# Fitting a nanobody to the helix and strand of an Mrr domain

The site poses a problem of mixed chemistry: aromatic and aliphatic side chains on a helix lie beside a β-strand, with charged residues around both. A binder has to cover the nonpolar surface while leaving nearby charges and backbone groups with partners or water. The target is a restriction endonuclease type IV Mrr domain-containing protein from Pantoea, and the sequence used may be a single domain of it.

Target sequence: MNSSDQAVISATSFTQAATLLEQSSRAHVQLSWNISGDEFFRLVNLVKQGSEMSIEKEEDVFWLTQK

Starting nanobody (VHH): QVQLVESGGGLVQAGGSLRLSCAASGRTSSIYEMGWFRQAPGKEREIVGAIEWSSGSTYYADSVRGRVTISRDYAQNTVYLQMNSLKPEDTAVYYCAAVVDENGNNLLRMNLDLYWGQGTQVTVSS

Backbone model:
């Protein structure tokens, strides 16, 4: 984990997370909702298709983070 | 790396049933979740349902809820899609997908990636 240089944002919906991915955000984004099975596949697919970001799991919490 | 091979597609009459299989090979201990998607001609690929690999918890899209069942054979790394009461609008290429943890040796941080099978055609005649 980088020392506190990244902005930390909490996404509370799929739409918000998808918007942050589309903007190519450099933020460290906590995924703070109950992600459904379809939302999870859609998130992973979006991250793979367009991003300098990755999807990570740390202590049972999912994050979008810069590679 | 994970390779996915679907099978079981074919032609079936409306009202009938069909069971699709997807066998995973390669680094299968890193599979986190598997799912079924479909794509009809001229339409976007859509989820049918998914199963979380370790728990067996399932999700189904509303368009198929009550007509499909996803199950797994944990030992054979195979996911199944049982489809009943098939309709002509279920005609599509069905794809298996897997979410895989590419950092399988790092217990603190997963790096998730997505793999797709090549698809199997299901055709439902009226």
């Amino acid at each position: 984990m980088n020392s506190s240089d990244q902005a930390v944002i909490s996404a509370t919906s799929f739409t918000q997370a998808a918007t942050l991915l589309e903007q190519s955000s450099r933020a460290h984004v906590q995924l703070s909702w109950n992600i459904s099975g379809d939302e999870f596949f859609r998130l992973v697919n979006l991250v793979k298709q367009g991003s300098e970001m990755s999807i990570e799991k740390e202590e049972d919490v999912f994050w979008l983070t810069q590679k | 790396q994970v390779q996915l091979v679907e099978s079981g597609g074919g032609l079936v009459q409306a009202g009938g049933s069909l069971r699709l299989s997807c066998a995973a090979s390669g680094r299968t201990s890193s599979i986190y979740e598997m799912g079924w998607f479909r794509q009809a001609p001229g339409k976007e690929r859509e989820i049918v349902g998914a199963i979380e690999w370790s728990s067996g918890s399932t999700y189904y899209a509303d368009s198929v809820r009550g007509r499909v069942t996803i199950s797994r054979d944990y030992a054979q790394n195979t996911v199944y899609l049982q489809m009943n009461s098939l309709k002509p609008e279920d005609t599509a290429v069905y794809y298996c997908a897997a979410v895989v943890d590419e950092n399988g040796n790092n217990l603190l941080r997963m790096n998730l990636d997505l793999y797709w099978g090549q698809g199997t055609q299901v055709t439902v005649s009226s």

Every structure here is predicted, and every binding outcome is inferred from those structures, with nothing measured. Numbering is sequential along each chain, not by an antibody scheme.

In the starting model, binder E33, F37, A97, V99 and L114 gather around F41 on the target helix, while binder Y32, V99 and L112 meet its neighbor F40. In CDR3, binder R109 and D113 form salt bridges with target E56 and K48, respectively, and binder M110 pairs its backbone with that of target K57. This design is the first lead, and each mutant is made from and compared with the current lead.

## 1. Y59->R

Y59->R, in CDR2, leaves the modelled interaction about the same. The tyrosine rests against target G37 and D38 at the start of the helix, whereas arginine keeps only G37 and forms no salt bridge with the aspartate. Elsewhere, binder Y32 gains a hydrogen bond to target K57. The starting design remains the current lead.

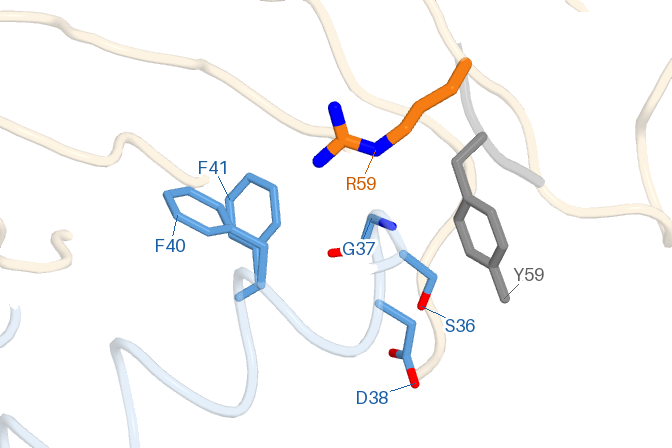
Y59->R near target S36, G37, D38, F40 and F41, with the old side chain gray, the new one orange and target residues blue. Dashes in these pictures mark polar contacts in a single prediction; the description keeps to bonds found in a majority of the models.

## 2. L114->Y

L114->Y, in CDR3, is computed to be unfavorable and is dropped. Leucine lies against target F41 and N45, but with tyrosine the complex cannot be placed reliably. The larger, rigid ring may not fit against the helix.

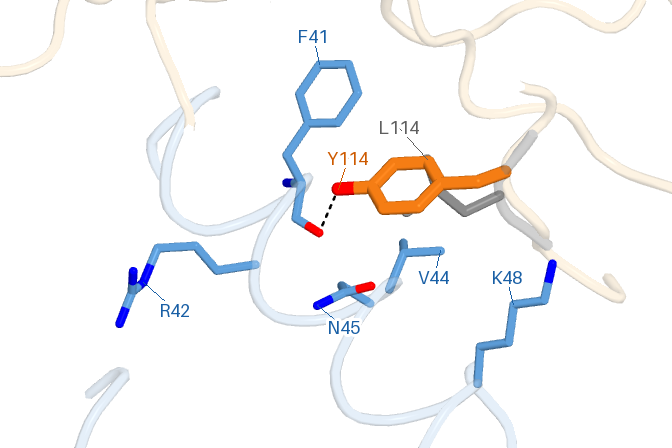
L114->Y beside target F41, R42, V44, N45 and K48.

## 3. N105->D + L108->G

The CDR3 pair N105->D + L108->G is computed to be roughly neutral and is not kept. Binder position 105 has no consistent target contact with either side chain, and position 108 only grazes target K57 and E58 before and after. Binder Y59 loses contact with target D38. Both mutated positions appear peripheral.

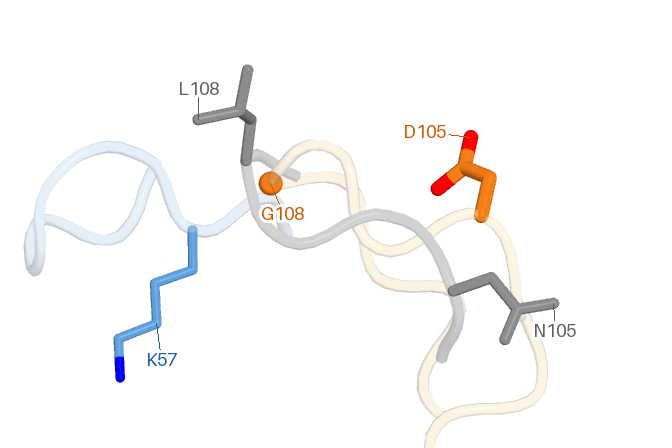
N105->D + L108->G, shown with target K57.

## 4. V99->F + L114->A

The mutant V99->F + L114->A is expected to be a weaker binder, so the current lead stands. Both CDR3 residues originally cover the helix, V99 touching target F40, F41 and V44, and L114 touching target F41 and N45. The mutant has no dependable pose. Crowding at 99, a cavity at 114, or both could be responsible.

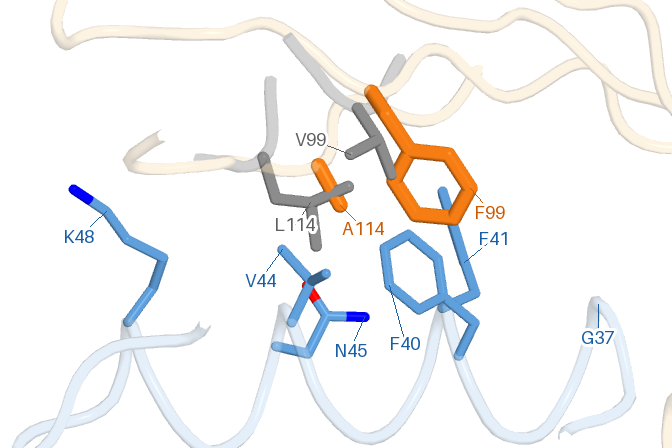
V99->F + L114->A with target G37, F40, F41, V44, N45 and K48.

## 5. L108->V

With L108->V, predicted binding is essentially unchanged, and the current lead stays. The shorter valine skims target E56 as well as the K57 and E58 that leucine brushes. Binder Y32 gains a hydrogen bond to target K57 and binder I47 reaches target G37, while binder Y59 leaves target D38, with no net benefit.

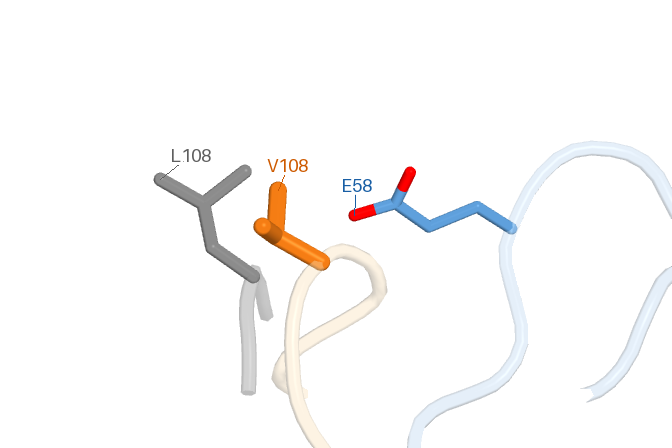
L108->V near target E58, with the old binder laid onto the new pose.

## 6. L112->R

L112->R is disfavored by the calculation and is set aside. This CDR3 leucine sits between helix and strand, against target F40 and I55. Arginine leaves the binding mode uncertain, plausibly because its charge would have to shed water to enter a nonpolar site.

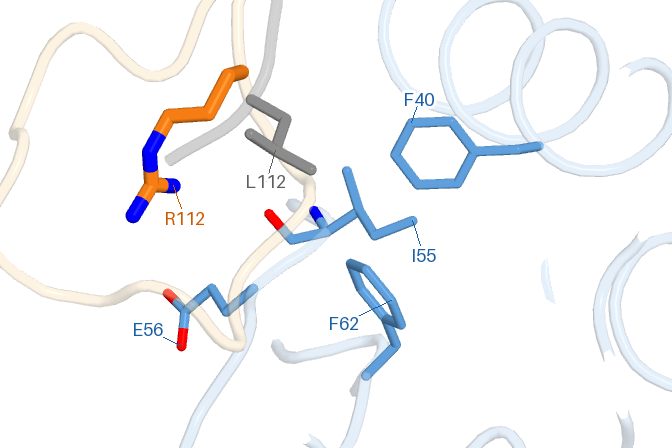
L112->R among target F40, I55, E56 and F62, with the mutant laid onto the earlier design's pose.

## 7. V99->Y

With V99->Y, the modelled interaction gets weaker, and valine is retained. Valine nestles among target F40, F41 and V44, whereas the tyrosine mutant yields no trustworthy arrangement. Both mutants with a ring at binder position 99 fare poorly, and this single mutation suggests that space there is limited.

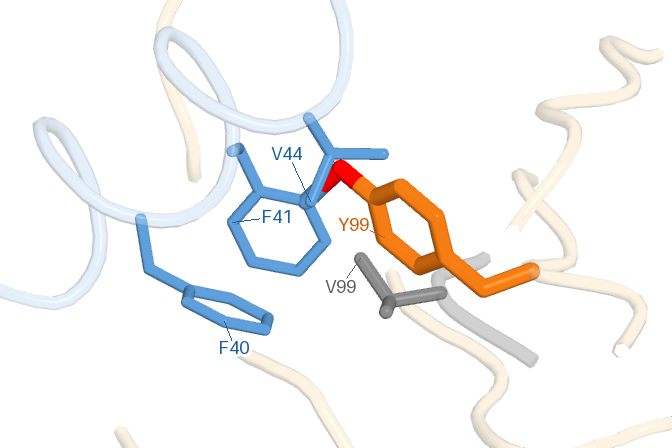
V99->Y against target F40, F41 and V44.

## 8. E33->Q

E33->Q, in CDR1, is neither favored nor disfavored by the calculation and is not adopted. Glutamate lies against target F41, and the similarly sized glutamine touches both F40 and F41. Removing the charge has no apparent cost, so this contact probably does not depend on it.

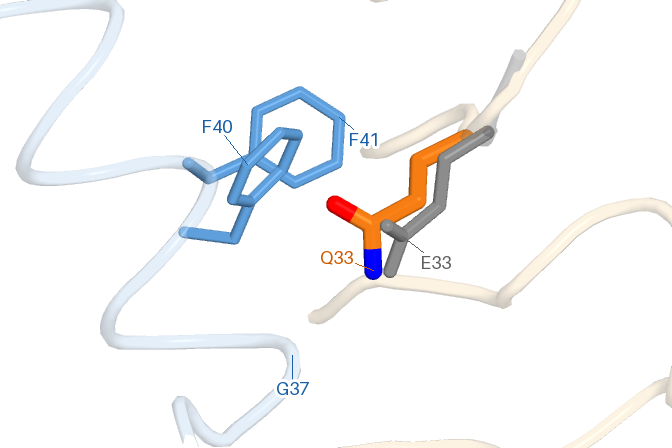
E33->Q beside target G37, F40 and F41.

## 9. N111->K + L114->I

N111->K + L114->I is computed to be favorable, and this CDR3 double mutant becomes the current lead. Asparagine hardly reaches target S54 and I55, while lysine lies along S54 and E56, where its positive charge may suit the glutamate. Isoleucine keeps leucine's contacts with target F41 and N45, adds V44 and K48, and hydrogen-bonds to K48 through its backbone.

Binder Y32 and W116 gain hydrogen bonds to target K57 and N45, respectively. Binder Y32, Y59 and L112 lose their respective packing against target F62, D38 and I55. Both mutations add contacts, so neither can be credited alone.

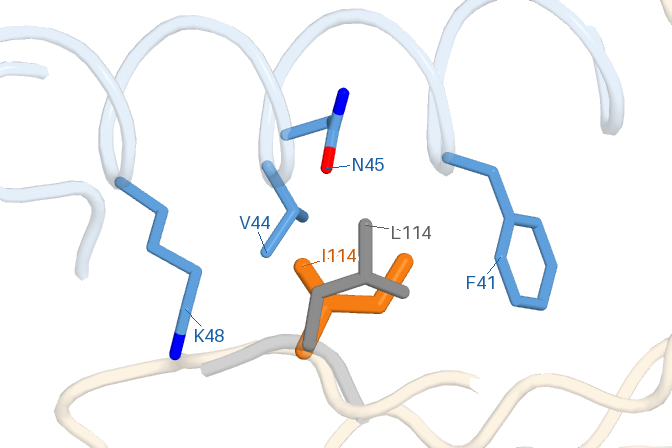
L114->I with target F41, V44, N45 and K48.

## 10. E33->S

E33->S is expected to give a weaker binder and is discarded. In the current lead, glutamate covers target F40 and F41, but serine scarcely reaches F41. Binder R109, K111 and D113 also lose their respective packing against target E56, S54 and K48. Since glutamine was tolerated earlier, length seems to matter more than charge here.

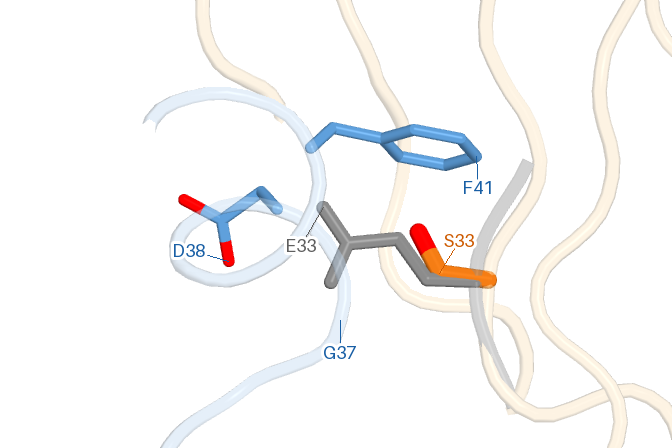
E33->S near target G37, D38 and F41, with the old binder laid onto the new pose.

## 11. I114->T

On making I114->T, the modelled interaction gets much weaker, so isoleucine stays. Threonine only brushes target F41, V44 and N45, and loses both the packing and the backbone hydrogen bond with K48. The contact of binder L112 with target F62 also goes, as does the hydrogen bond from binder W116 to target N45. Threonine is β-branched like isoleucine, so the missing ingredient is probably nonpolar bulk.

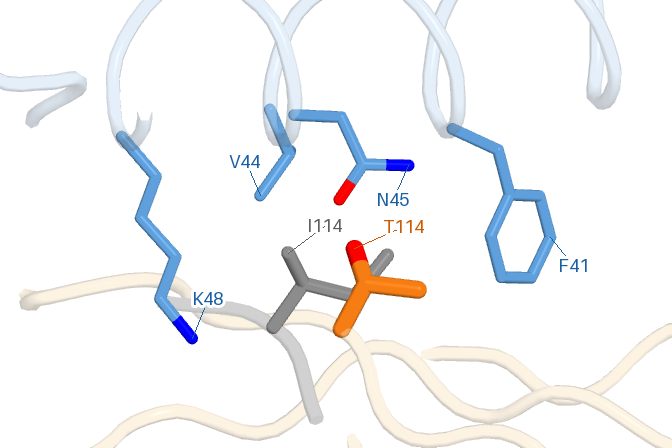
I114->T beside target F41, V44, N45 and K48.

## 12. R109->D + L112->N

R109->D + L112->N is strongly disfavored by the calculation and goes no further. In the current lead, binder R109 forms salt bridges with target E56 and E58, while binder L112 touches target F40 and F62 and pairs its backbone with I55. The mutant cannot be positioned with confidence. Charge repulsion and a polar amide in a nonpolar site are both plausible causes, and this pair does not separate them.

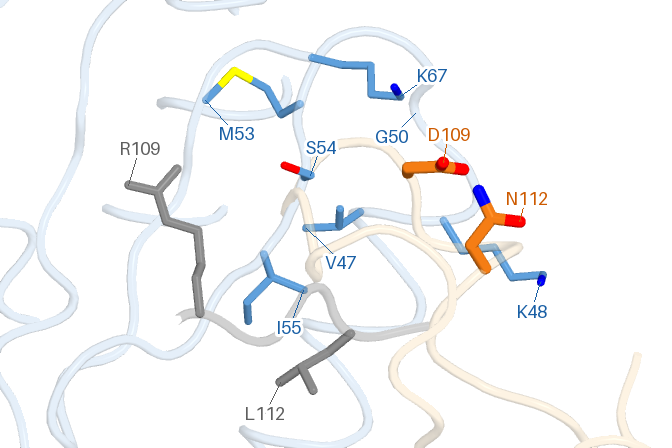
R109->D + L112->N laid onto the earlier design's pose, with target residues including V47, K48, M53, S54 and I55.

## 13. L108->R

L108->R makes little difference to computed binding, and the current lead is unchanged. Like leucine, arginine only skirts target K57, E58 and E59. Two of these are acidic, yet no salt bridge appears, so simply bringing an opposite charge nearby seems insufficient.

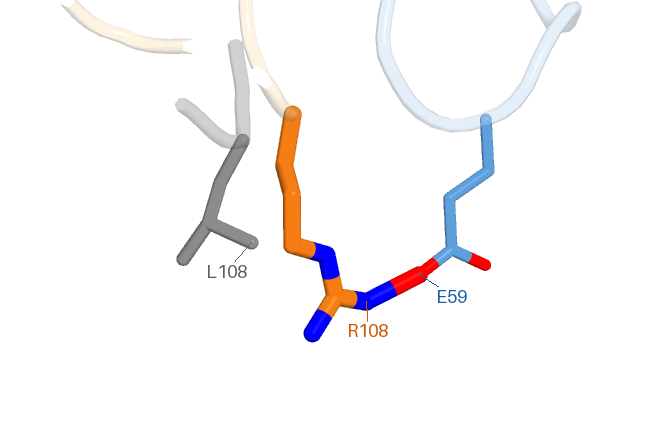
L108->R, shown with target E59.

## 14. Y59->E

Y59->E is favored by the calculation and joins the current lead. Where tyrosine rests on target G37, glutamate hydrogen-bonds to that residue's backbone. Binder L112 also gains packing against target V44 and I55. The first turn of a helix has unpaired NH groups and a partial positive charge, which could explain why glutamate helps where arginine did not, despite the neighboring target D38.

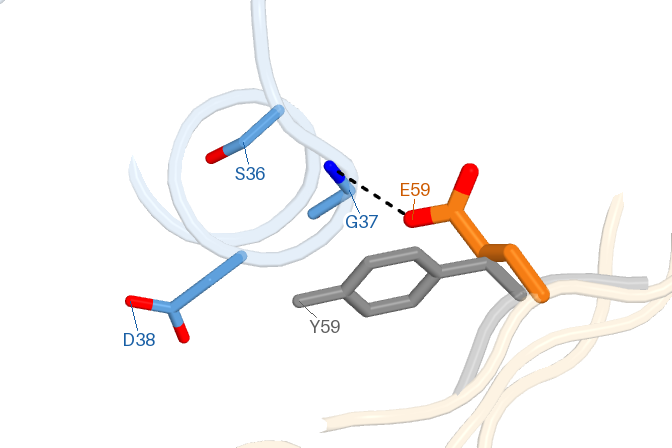
Y59->E beside target S36, G37 and D38.

## 15. L112->F

The L112->F mutant is expected to be a stronger binder and takes over as the current lead. Phenylalanine preserves leucine's contacts with target F40, V44, I55 and F62, along with the backbone hydrogen bond to I55, and extends to E56 and K57. Binder I47 loses contact with target G37. The ring probably fills the space between helix and strand more completely, in the company of two target aromatics.

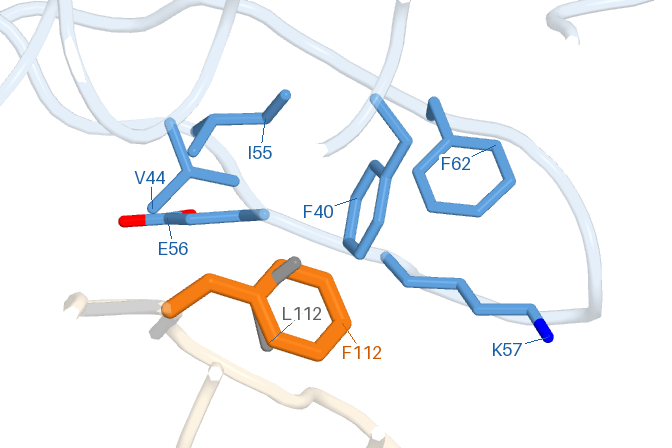
L112->F among target F40, V44, I55, E56, K57 and F62.

## 16. D113->Y + I114->S

D113->Y + I114->S is computed to be highly unfavorable and is dropped. Binder D113 supplies a salt bridge to target K48, and binder I114 covers target F41, V44, N45 and K48. No reliable pose emerges for the mutant. The threonine result suggests that serine alone could be damaging, so the cost of losing the salt bridge is unknown.

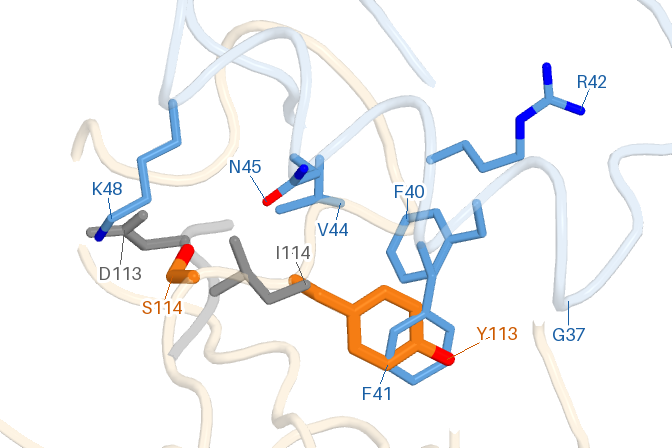
D113->Y + I114->S laid onto the earlier design's pose, with target residues including F41, V44, N45 and K48.

## 17. V99->I + L108->G

With V99->I + L108->G, the modelled interaction gets stronger, and both mutations enter the current lead. Isoleucine meets the same target F40, F41 and V44 as valine. Glycine just grazes target K57, where leucine also brushed E58 and E59. These contacts do not explain the gain. A snugger fit from isoleucine's extra carbon is plausible, given the earlier indifference of position 108, but V99->I is not tested alone.

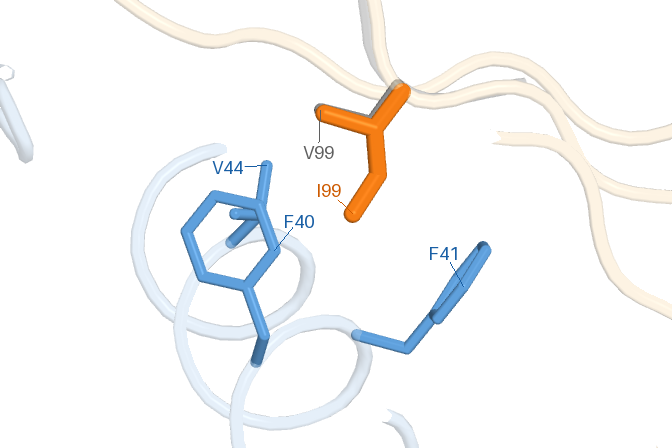
V99->I against target F40, F41 and V44.

## 18. A97->I

A97->I, at the base of CDR3, is expected to make a far weaker binder and is not kept. Alanine sits against target F41, whereas isoleucine only glances off V44 in a shifted pose. Binder framework residue F37 now meets target V44 and N45, and the backbone of binder R45 hydrogen-bonds to target N45. Binder Y32 loses target F40 and K57, and binder I47 loses target D38. The larger side chain probably takes up room that target F41 needs.

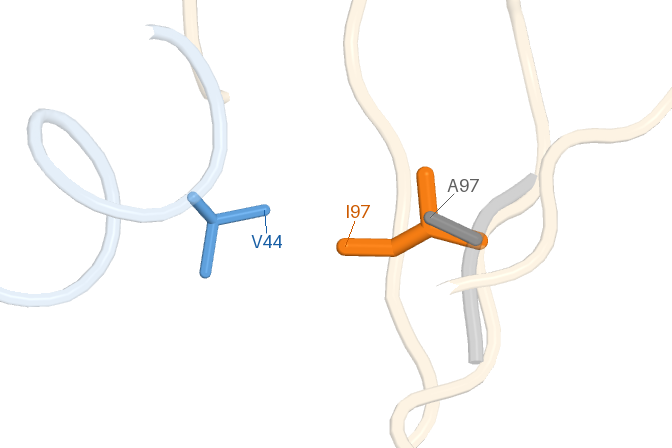
A97->I near target V44, with the old binder laid onto the new pose.

## The final design

The best design is mutant 17, which carries Y59->E + V99->I + L108->G + N111->K + L112->F + L114->I. It is expected to be a much stronger binder than the starting nanobody, and its interface is predicted with confidence.

Final sequence: QVQLVESGGGLVQAGGSLRLSCAASGRTSSIYEMGWFRQAPGKEREIVGAIEWSSGSTEYADSVRGRVTISRDYAQNTVYLQMNSLKPEDTAVYYCAAIVDENGNNLGRMKFDIYWGQGTQVTVSS

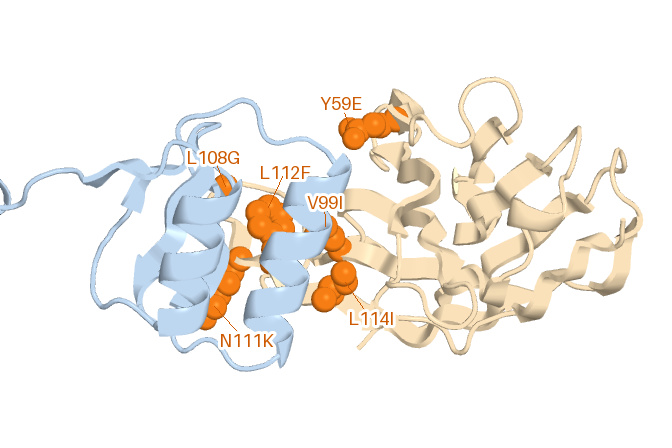
The whole final complex, with the target pale blue, the binder pale orange and side chains that differ from the start as orange spheres.

## What this target wants from a binder

The predictions favor a closely fitted nonpolar core over target F40, F41 and V44. On the binder, that means a small alanine at 97, a branched aliphatic residue at 99, isoleucine at 114, and phenylalanine at 112, where the site extends toward target I55 and F62. Binder position 33 appears to need the reach of glutamate or glutamine.

Around this core, the calculations favor binder E59 hydrogen-bonded to the start of the target helix. The best model also pairs the backbones of binder M110 and F112 with the target strand, places binder R109 and K111 by target E56, and keeps binder D113 opposite target K48, although none of these three charges is tested alone. Binder position 108 tolerates varied side chains, and 105 appears to lie outside the interface.

The predictions argue against added bulk at binder position 97, aromatic rings at 99 or 114, a short side chain at 33, small polar residues at 114, and charged or probably other polar residues at 112.